# Designing a minibinder for RNA 2',3'-cyclic phosphodiesterase

The target is RNA 2',3'-cyclic phosphodiesterase from Thermoplasmata.

Target sequence: MRSFISIDVGAMDSLVSLEKELGEAGVSLKLVEPENIHLTLKFLGEIDEELVPKIEEAMREAVNGIEPFTAELVGTGAFPSLDYMKVVWVGMRDSGETKKIAGALEESLQKYGFRREKRFTPHVTLARVKGARGKEKLREILSKNMQKNFGKVRVESIRLKKSELRKEGPLYTTLLDVKL

Starting binder: QTEEEIFARMDKADFAMEEIIRLFLEAYESGEDNDENDEEYIKLMRRMDQLDREMDKYEELLQ

Predicted complex (target, then binder):
């Protein structure tokens, strides 16, 4: 089963409004469904269900000693750059809690053969760009929002998600909900 | 082809896309190493474009 560990954000009015503006830019985009908006802490890829108890242990260790916290969604950007946009994102900022959780997951999961990721920049993906048309308008939208505050996210848990594609779009099923 | 078979192919393509995105993020996260003439950069971008076209094809089959 395809899986990842996330901090769920969901449908915030500010993010929904931004996605609507992106969709009107005349760019071929694949927008993230508002209910699916999240921050990925760790991609796990294809996993056996038997590994889920070990992943739960890693998740509980990763949040140990971290209390529920408030993060801010600030600024827009594109990966790899505004000159060649494939992924559109909003930044997420806190006092270091998200990076600490991600780092602990990397250390705990390394022994199960998950590839260690060298860098972690907290972000929330809103869209994948599927072509070059409308690139200038898209860049304009991202540039004017580079310092915008989109609101606050209360982080009270991290989740193991199963991902499946459906006719209606991606279906995410929560397999584990580990409270902070 | 059934809808279930089409979704299985889309799932594989989306997984391959996520793998490339992750590799690309790791290599080019800051944008400071972004070089349009880099052979590996170009190869990753071509693979992403191919997977996007495959996803479009499968989405058409479902309509």
């Amino acid at each position: 089963m395809r899986s990842f560990i996330s901090i769920d954000v969901g449908a915030m009015d500010s993010l929904v409004s931004l996605e609507k503006e992106l969709g009107e830019a005349g760019v071929s985009l694949k927008l993230v469904e508002p209910e699916n908006i999240h921050l990925t802490l760790k991609f796990l890829g294809e996993i056996d269900e038997e590994l889920v108890p070990k992943i739960e242990e890693a998740m509980r260790e990763a949040v140990n000693g971290i209390e529920p916290f408030t993060a801010e969604l600030v600024g827009t950007g594109a990966f790899p750059s505004l000159d060649y946009m494939k992924v559109v994102w909003v930044g997420m900022r806190d006092s270091g809690e998200t990076k600490k959780i991600a780092g602990a997951l990397e250390e705990s999961l390394q022994k199960y053969g998950f590839r260690r990721e060298k860098r972690f920049t907290p972000h929330v993906t809103l869209a994948r760009v599927k072509g070059a048309r409308g690139k200038e308008k898209l860049r304009e939208i991202l540039s004017k929002n580079m310092q915008k505050n989109f609101g606050k996210v209360r982080v009270e848990s991290i989740r193991l998600k199963k991902s499946e594609l459906r006719k209606e779009g991606p279906l995410y099923t929560t397999l584990l909900d580990v409270k902070l | 082809q059934t809808e279930e078979e089409i979704f299985a192919r889309m799932d594989k393509a989306d997984f391959a896309m996520e793998e490339i995105i992750r590799l690309f993020l790791e290599a080019y996260e800051s944008g400071e190493d972004n070089d349009e003439n880099d052979e590996e950069y170009i190869k990753l971008m071509r693979r992403m474009d191919q997977l996007d076209r495959e996803m479009d094809k499968y989405e058409e089959l479902l309509q």

All structures and outcomes here are computed predictions, not measurements, and real binding may differ.

## Along the first helix

What happens when the binder takes M17R and L25F? Predicted binding stays about the same, so neither mutation is kept. M17 only grazes the target's R128, whereas R17 hydrogen bonds to the backbone of the target's K86 and V129. It also lies against R128, where like-charge repulsion may offset the gain. F25 keeps the leucine's contact with the target's F79 and extends to H123.

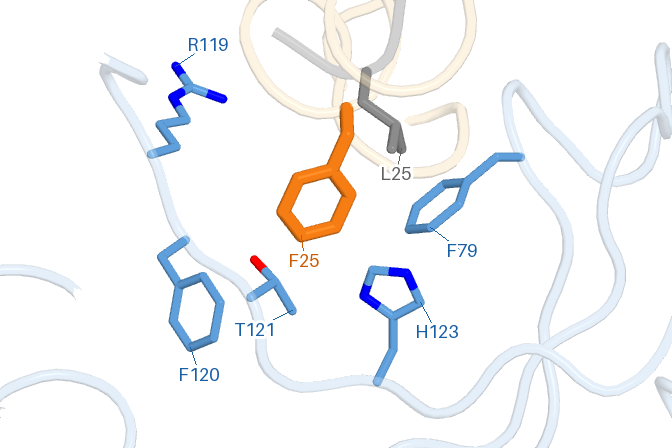
L25F beside the target's F79 and H123, with the old side chain in gray, the new one in orange and target residues in blue. Dashes in these pictures mark polar contacts in a single prediction; the description keeps to bonds found in a majority of the models.

How do D11W and R22S fare? The variant is predicted to bind worse and is dropped. In the parent sequence, D11 forms a salt bridge with the target's R2, while R22 rests on the target's F43 and pairs with E117. Neither replacement can form a salt bridge, but the variant's placement is too uncertain to describe new contacts.

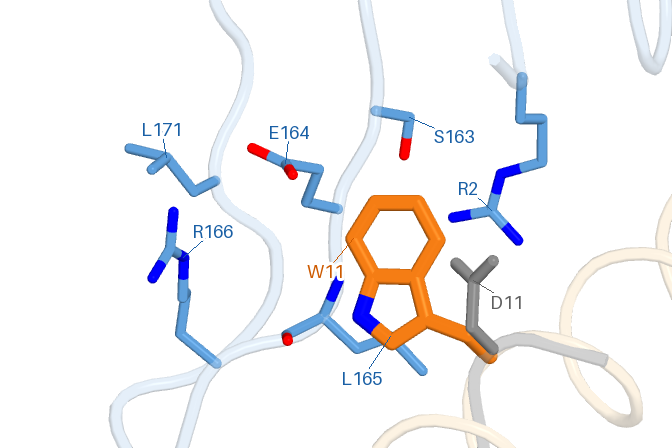
D11W, overlaid on the parent's pose, near the target's R2, E164 and L165.

And if D11W comes with E3Y instead? Again the prediction is for worse binding, with no reliable placement. Tyrosine gives up the charge that pairs E3 with the target's K167. D11W is common to both discarded variants, which suggests that a bulky, neutral ring is a poor partner for the target's R2, though it is never tested alone.

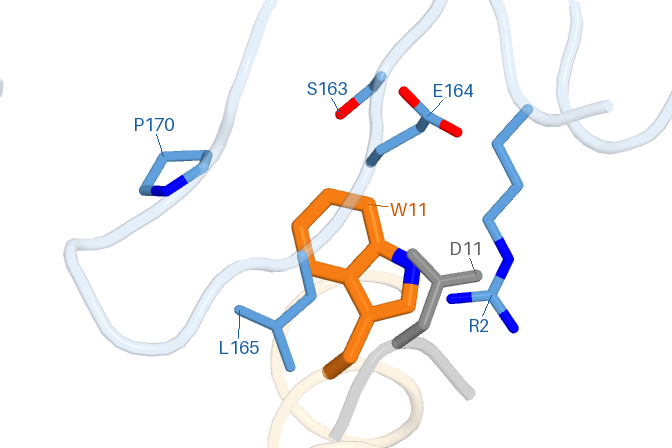
D11W with the target's R2, S163, E164 and L165.

What about M17Q, L23Q and E26T together? They make little difference to predicted binding and are left behind. Q17 hydrogen bonds to the target's R128, and Q23 loses a faint contact with R115. T26 gives up the glutamate's salt bridge to the target's R115 and its contacts with K118, and only brushes E117. Either those interactions matter little or the new hydrogen bond compensates.

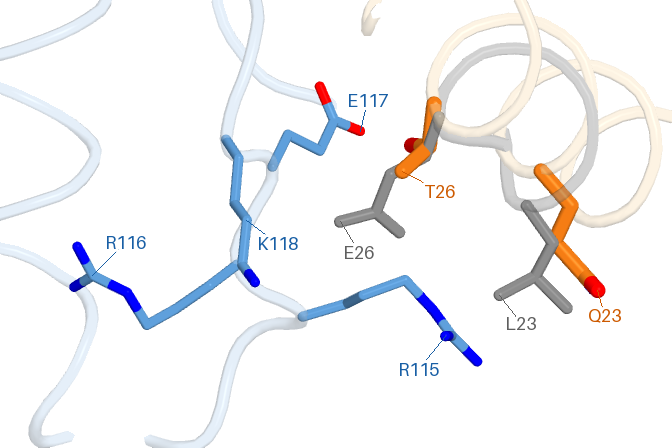
E26T and L23Q beside the target's R115, E117 and K118.

## The second helix and the patches around Y84 and F79

Do I42R and D56A change anything? The binder is predicted to bind about as well as before, and the parent sequence stands. Position 42 makes no lasting contact with either side chain. A56 loses the salt bridge to the target's K130, and the binder's E59 also loses its pairing with K30, so these charge pairs appear dispensable.

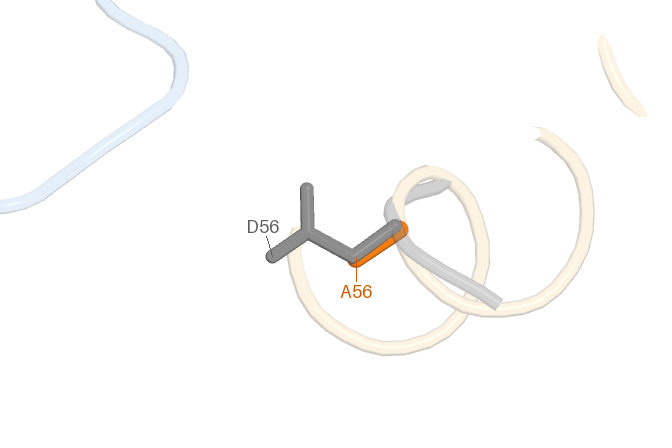
D56A, with the old binder overlaid on the new pose and no target residue near enough to draw.

What comes of L23A with M45K? This pair is predicted to bind better and becomes the parent sequence. Alanine, like leucine, barely reaches the target's R115. K45 lies against the target's Y84 as methionine does, and adds a hydrogen bond involving the backbone. The binder's D49 trades its salt bridge with the target's K86 for contact with Y84. A closer fit around that tyrosine may explain the gain, although L23A could contribute.

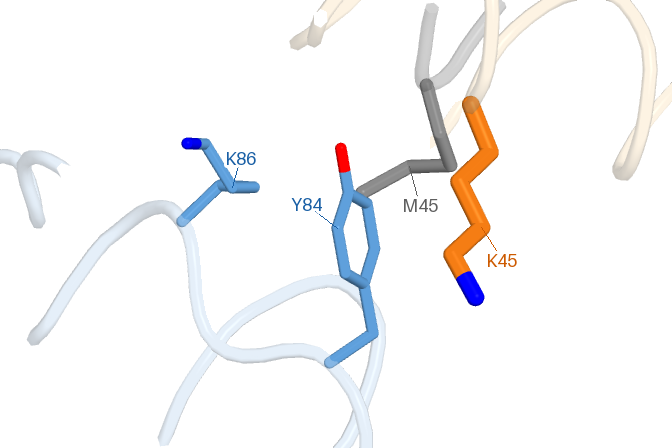
M45K next to the target's Y84 and K86.

How does the binder respond to M17E and L25S? Predicted binding gets worse, and both are set aside. E17 forms salt bridges with the target's R128 and K130, which looks attractive. But L25, which in this parent touches the target's F79 and H123, becomes a small polar serine that reaches only F79. The binder's Y28 loses F79 too. The lost hydrophobic packing plausibly outweighs the new charge pairs.

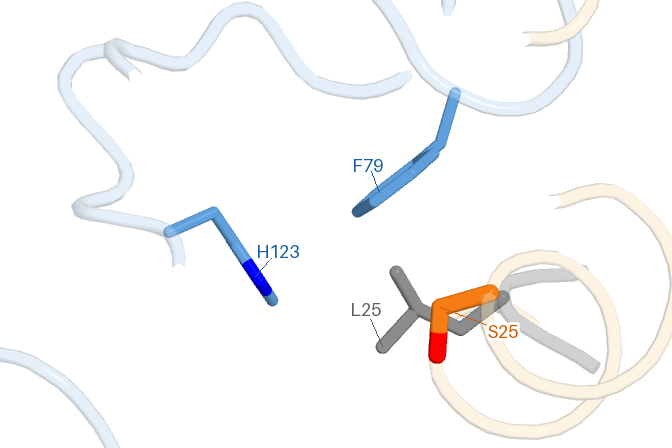
L25S with the target's F79 and H123.

Where do E18M and D52E lead? They give a binder predicted to bind better, and both are carried forward. M18 gives up a salt bridge with the target's R128 but stays on F43, an aromatic ring that should suit a nonpolar neighbor. E52, one carbon longer than aspartate, keeps the salt bridge to the target's K86 and also hydrogen bonds to the backbone of G131. Either mutation could be responsible.

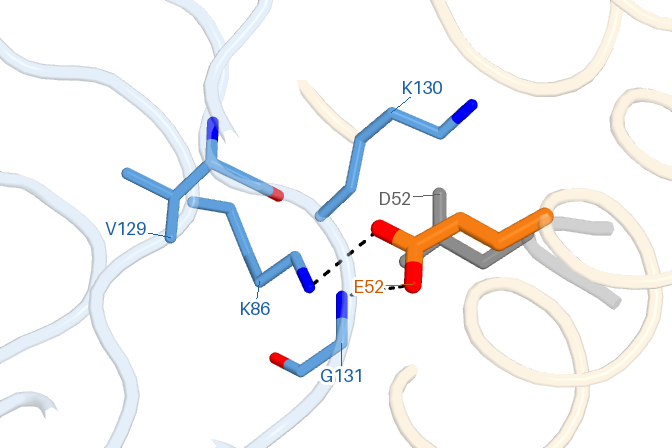
D52E among the target's K86, V129, K130 and G131.

## The charged patches at R2 and E117, and the surface between

What is the effect of D11E with Y41M? The variant is predicted to bind much worse and is not kept. E11 has the same charge as aspartate, yet it loses the salt bridge to the target's R2, merely lying against it while reaching toward E164 and L165. M41 loses the tyrosine's contact with the target's P80. Side-chain length may matter at 11, but the loss at 41 is an equally possible cause.

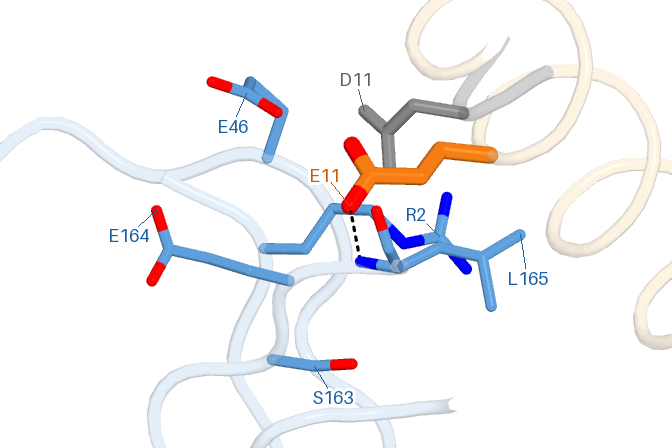
D11E near the target's R2, E46, E164 and L165.

How about R22E and E29G? Predicted binding is far worse, so the parent sequence remains. Reversing the charge at 22 removes the contacts with the target's F43 and E117, and the glutamate turns to T40 and H123. E29 lies along the target's R119, F120 and T121 and hydrogen bonds to both the backbone and side chain of T121. Glycine has no side chain to do this, and it tends to loosen a helix.

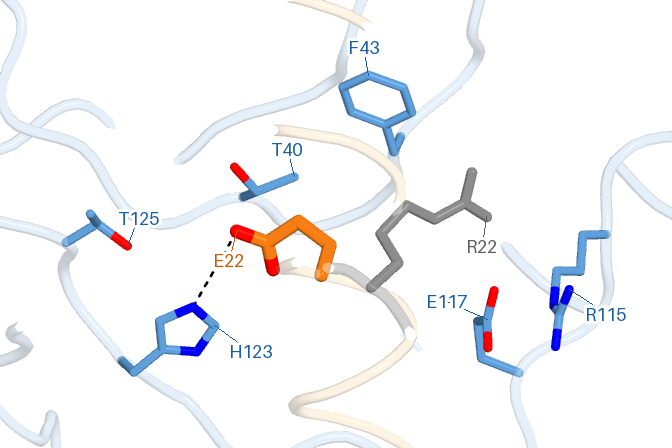
R22E with the target's T40, F43, E117 and H123.

What do I21L, L25I and E40A do together? They are predicted to bind worse, and this set is dropped. L21 stays on the target's F79 and V87 but loses R128. I25 keeps F79 and loses H123, as the serine did, perhaps because isoleucine branches closer to the backbone than leucine does. Position 40 has no stable contact before or after.

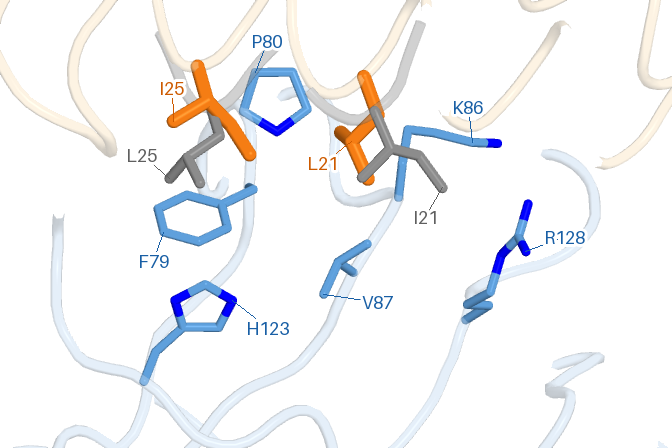
I21L and L25I against the target's F79, V87, H123 and R128.

What follows from E26R and L62F? The prediction is worse binding, and neither stays. E26 pairs with the target's R115 while sitting near the like-charged E117. Arginine reverses this, pairing with E117 and crowding R115. F62 loses a slight contact with the target's K167. Since the earlier T26 variant did without the R115 salt bridge at no apparent cost, added positive charge or bulk is a likelier problem than the lost pairing, though L62F may share the blame.

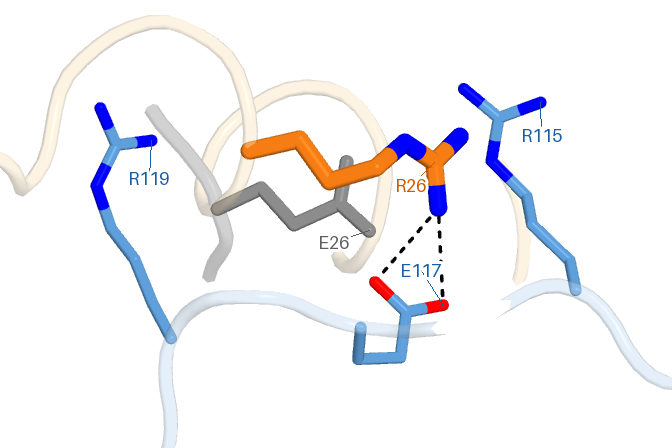
E26R beside the target's R115, E117 and R119.

What if D11E and R22E are combined with I20V? This variant is predicted to bind far worse and is discarded. The binder shifts on the target. E11 does form a salt bridge with the target's R2 this time, so losing that bridge cannot be the whole story for D11E. E22 leaves the target's F43 and sits near E117, replacing attraction with likely repulsion. Neither residue at 20 makes steady contact.

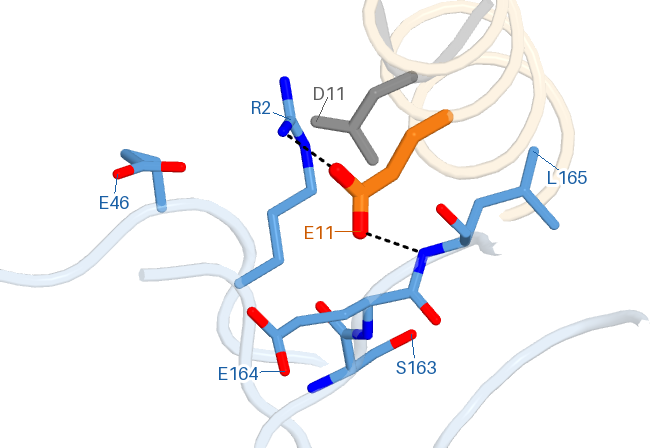
D11E with the target's R2, E46, S163 and L165.

## The first helix, from L165 to T121 on the target

How do F7L, E19G and K57M turn out? Together they are predicted to bind better, and all three join the parent sequence. F7 rests on the target's R166 and K167, which L7 touches only lightly, along with L165. G19 loses a salt bridge with the target's R115, and position 57 stays off the interface. The binder's Y28 gains contact with the target's P80, but the contacts offer no clear explanation for the improvement.

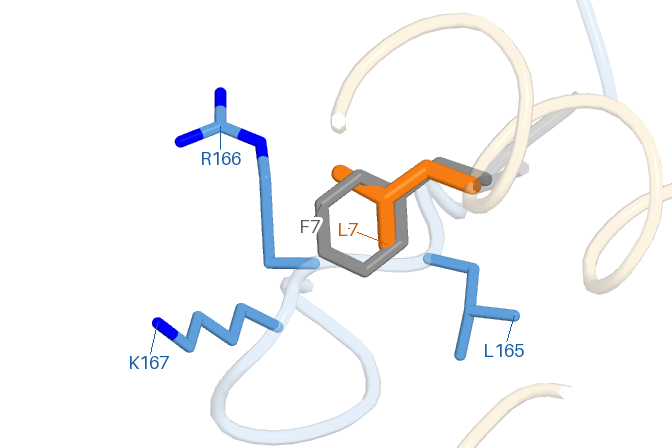
F7L near the target's L165, R166 and K167.

What happens with D14N and I21L? Predicted binding is better, and both are retained. N14 replaces a salt bridge to the target's R128 with a neutral hydrogen bond. L21 leaves the target's F79 but holds V87 and R128, while the binder's F24 gains contact with F79, which may make for a better fit. I21L also appeared in a variant predicted to bind worse, so the accompanying mutations seem to matter.

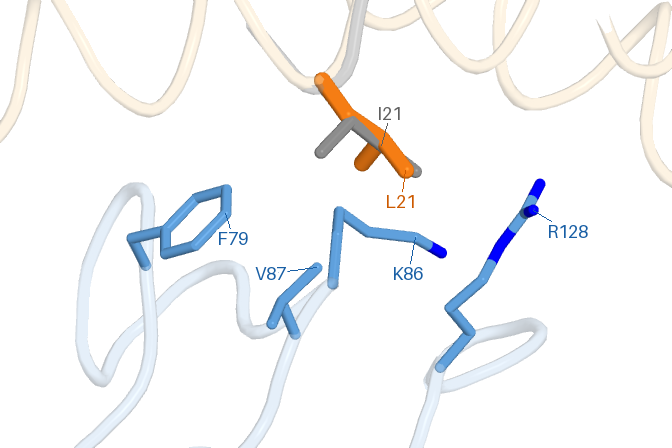
I21L among the target's F79, K86, V87 and R128.

What does pairing L25I with E29G do? The binder is predicted to bind much worse, and the parent sequence is unchanged. I25 again keeps the target's F79 and loses H123. G29 loses the hydrogen bonds to the target's T121 and only skims F79, P80 and R119. Both variants containing E29G show large predicted losses, which points to this glutamate as an anchor, although neither isolates it.

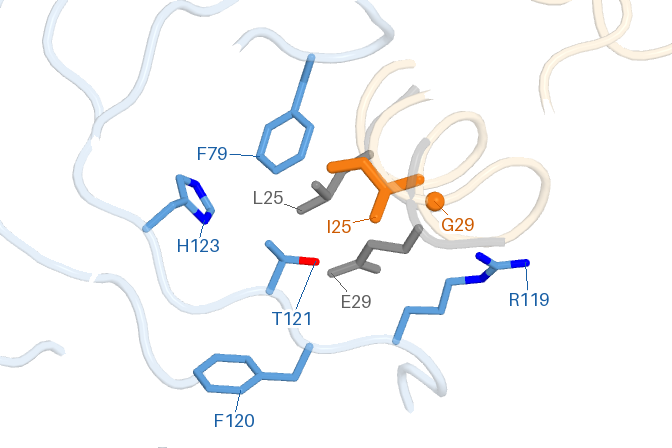
E29G and L25I beside the target's F79, R119, T121 and H123.

## What this target wants from a binder

The best design carries F7L, D14N, E18M, E19G, I21L, L23A, M45K, D52E and K57M. It is predicted to bind far better than the starting binder, and its interface is modelled with confidence.

Final binder: QTEEEILARMDKANFAMMGILRAFLEAYESGEDNDENDEEYIKLKRRMDQLEREMDMYEELLQ

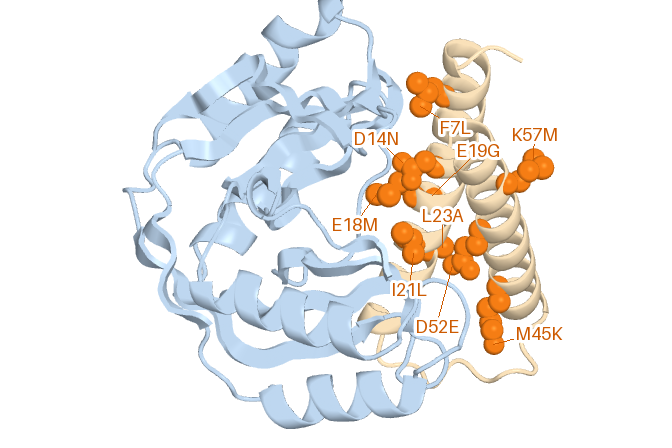
The final complex, with the target in pale blue, the binder in pale orange and side chains that differ from the start as orange spheres.

The predictions favor a nonpolar face on the binder's first helix. F15 and M18 cover the target's F43, L21 sits on V87, and F24, L25 and Y28 gather around F79. Position 25 seems to need enough reach to touch the target's H123, as leucine and phenylalanine do and serine and isoleucine do not.

Around that face, they favor specific polar partners: aspartate at 11 for the target's R2, asparagine at 14 for R128, arginine at 22 for F43 and E117, and glutamate at 29 for T121. On the second helix, the favored design has Y41 on the target's P80, K45 on Y84, and E52 reaching K86 and G131.

The predictions argue against replacing D11 or R22, putting glycine at 29 and, less clearly, putting arginine at 26, though every mutation was tested alongside others. Salt bridges alone are a poor guide: the binder gives them up at 14, 18 and 19 while its predicted binding improves.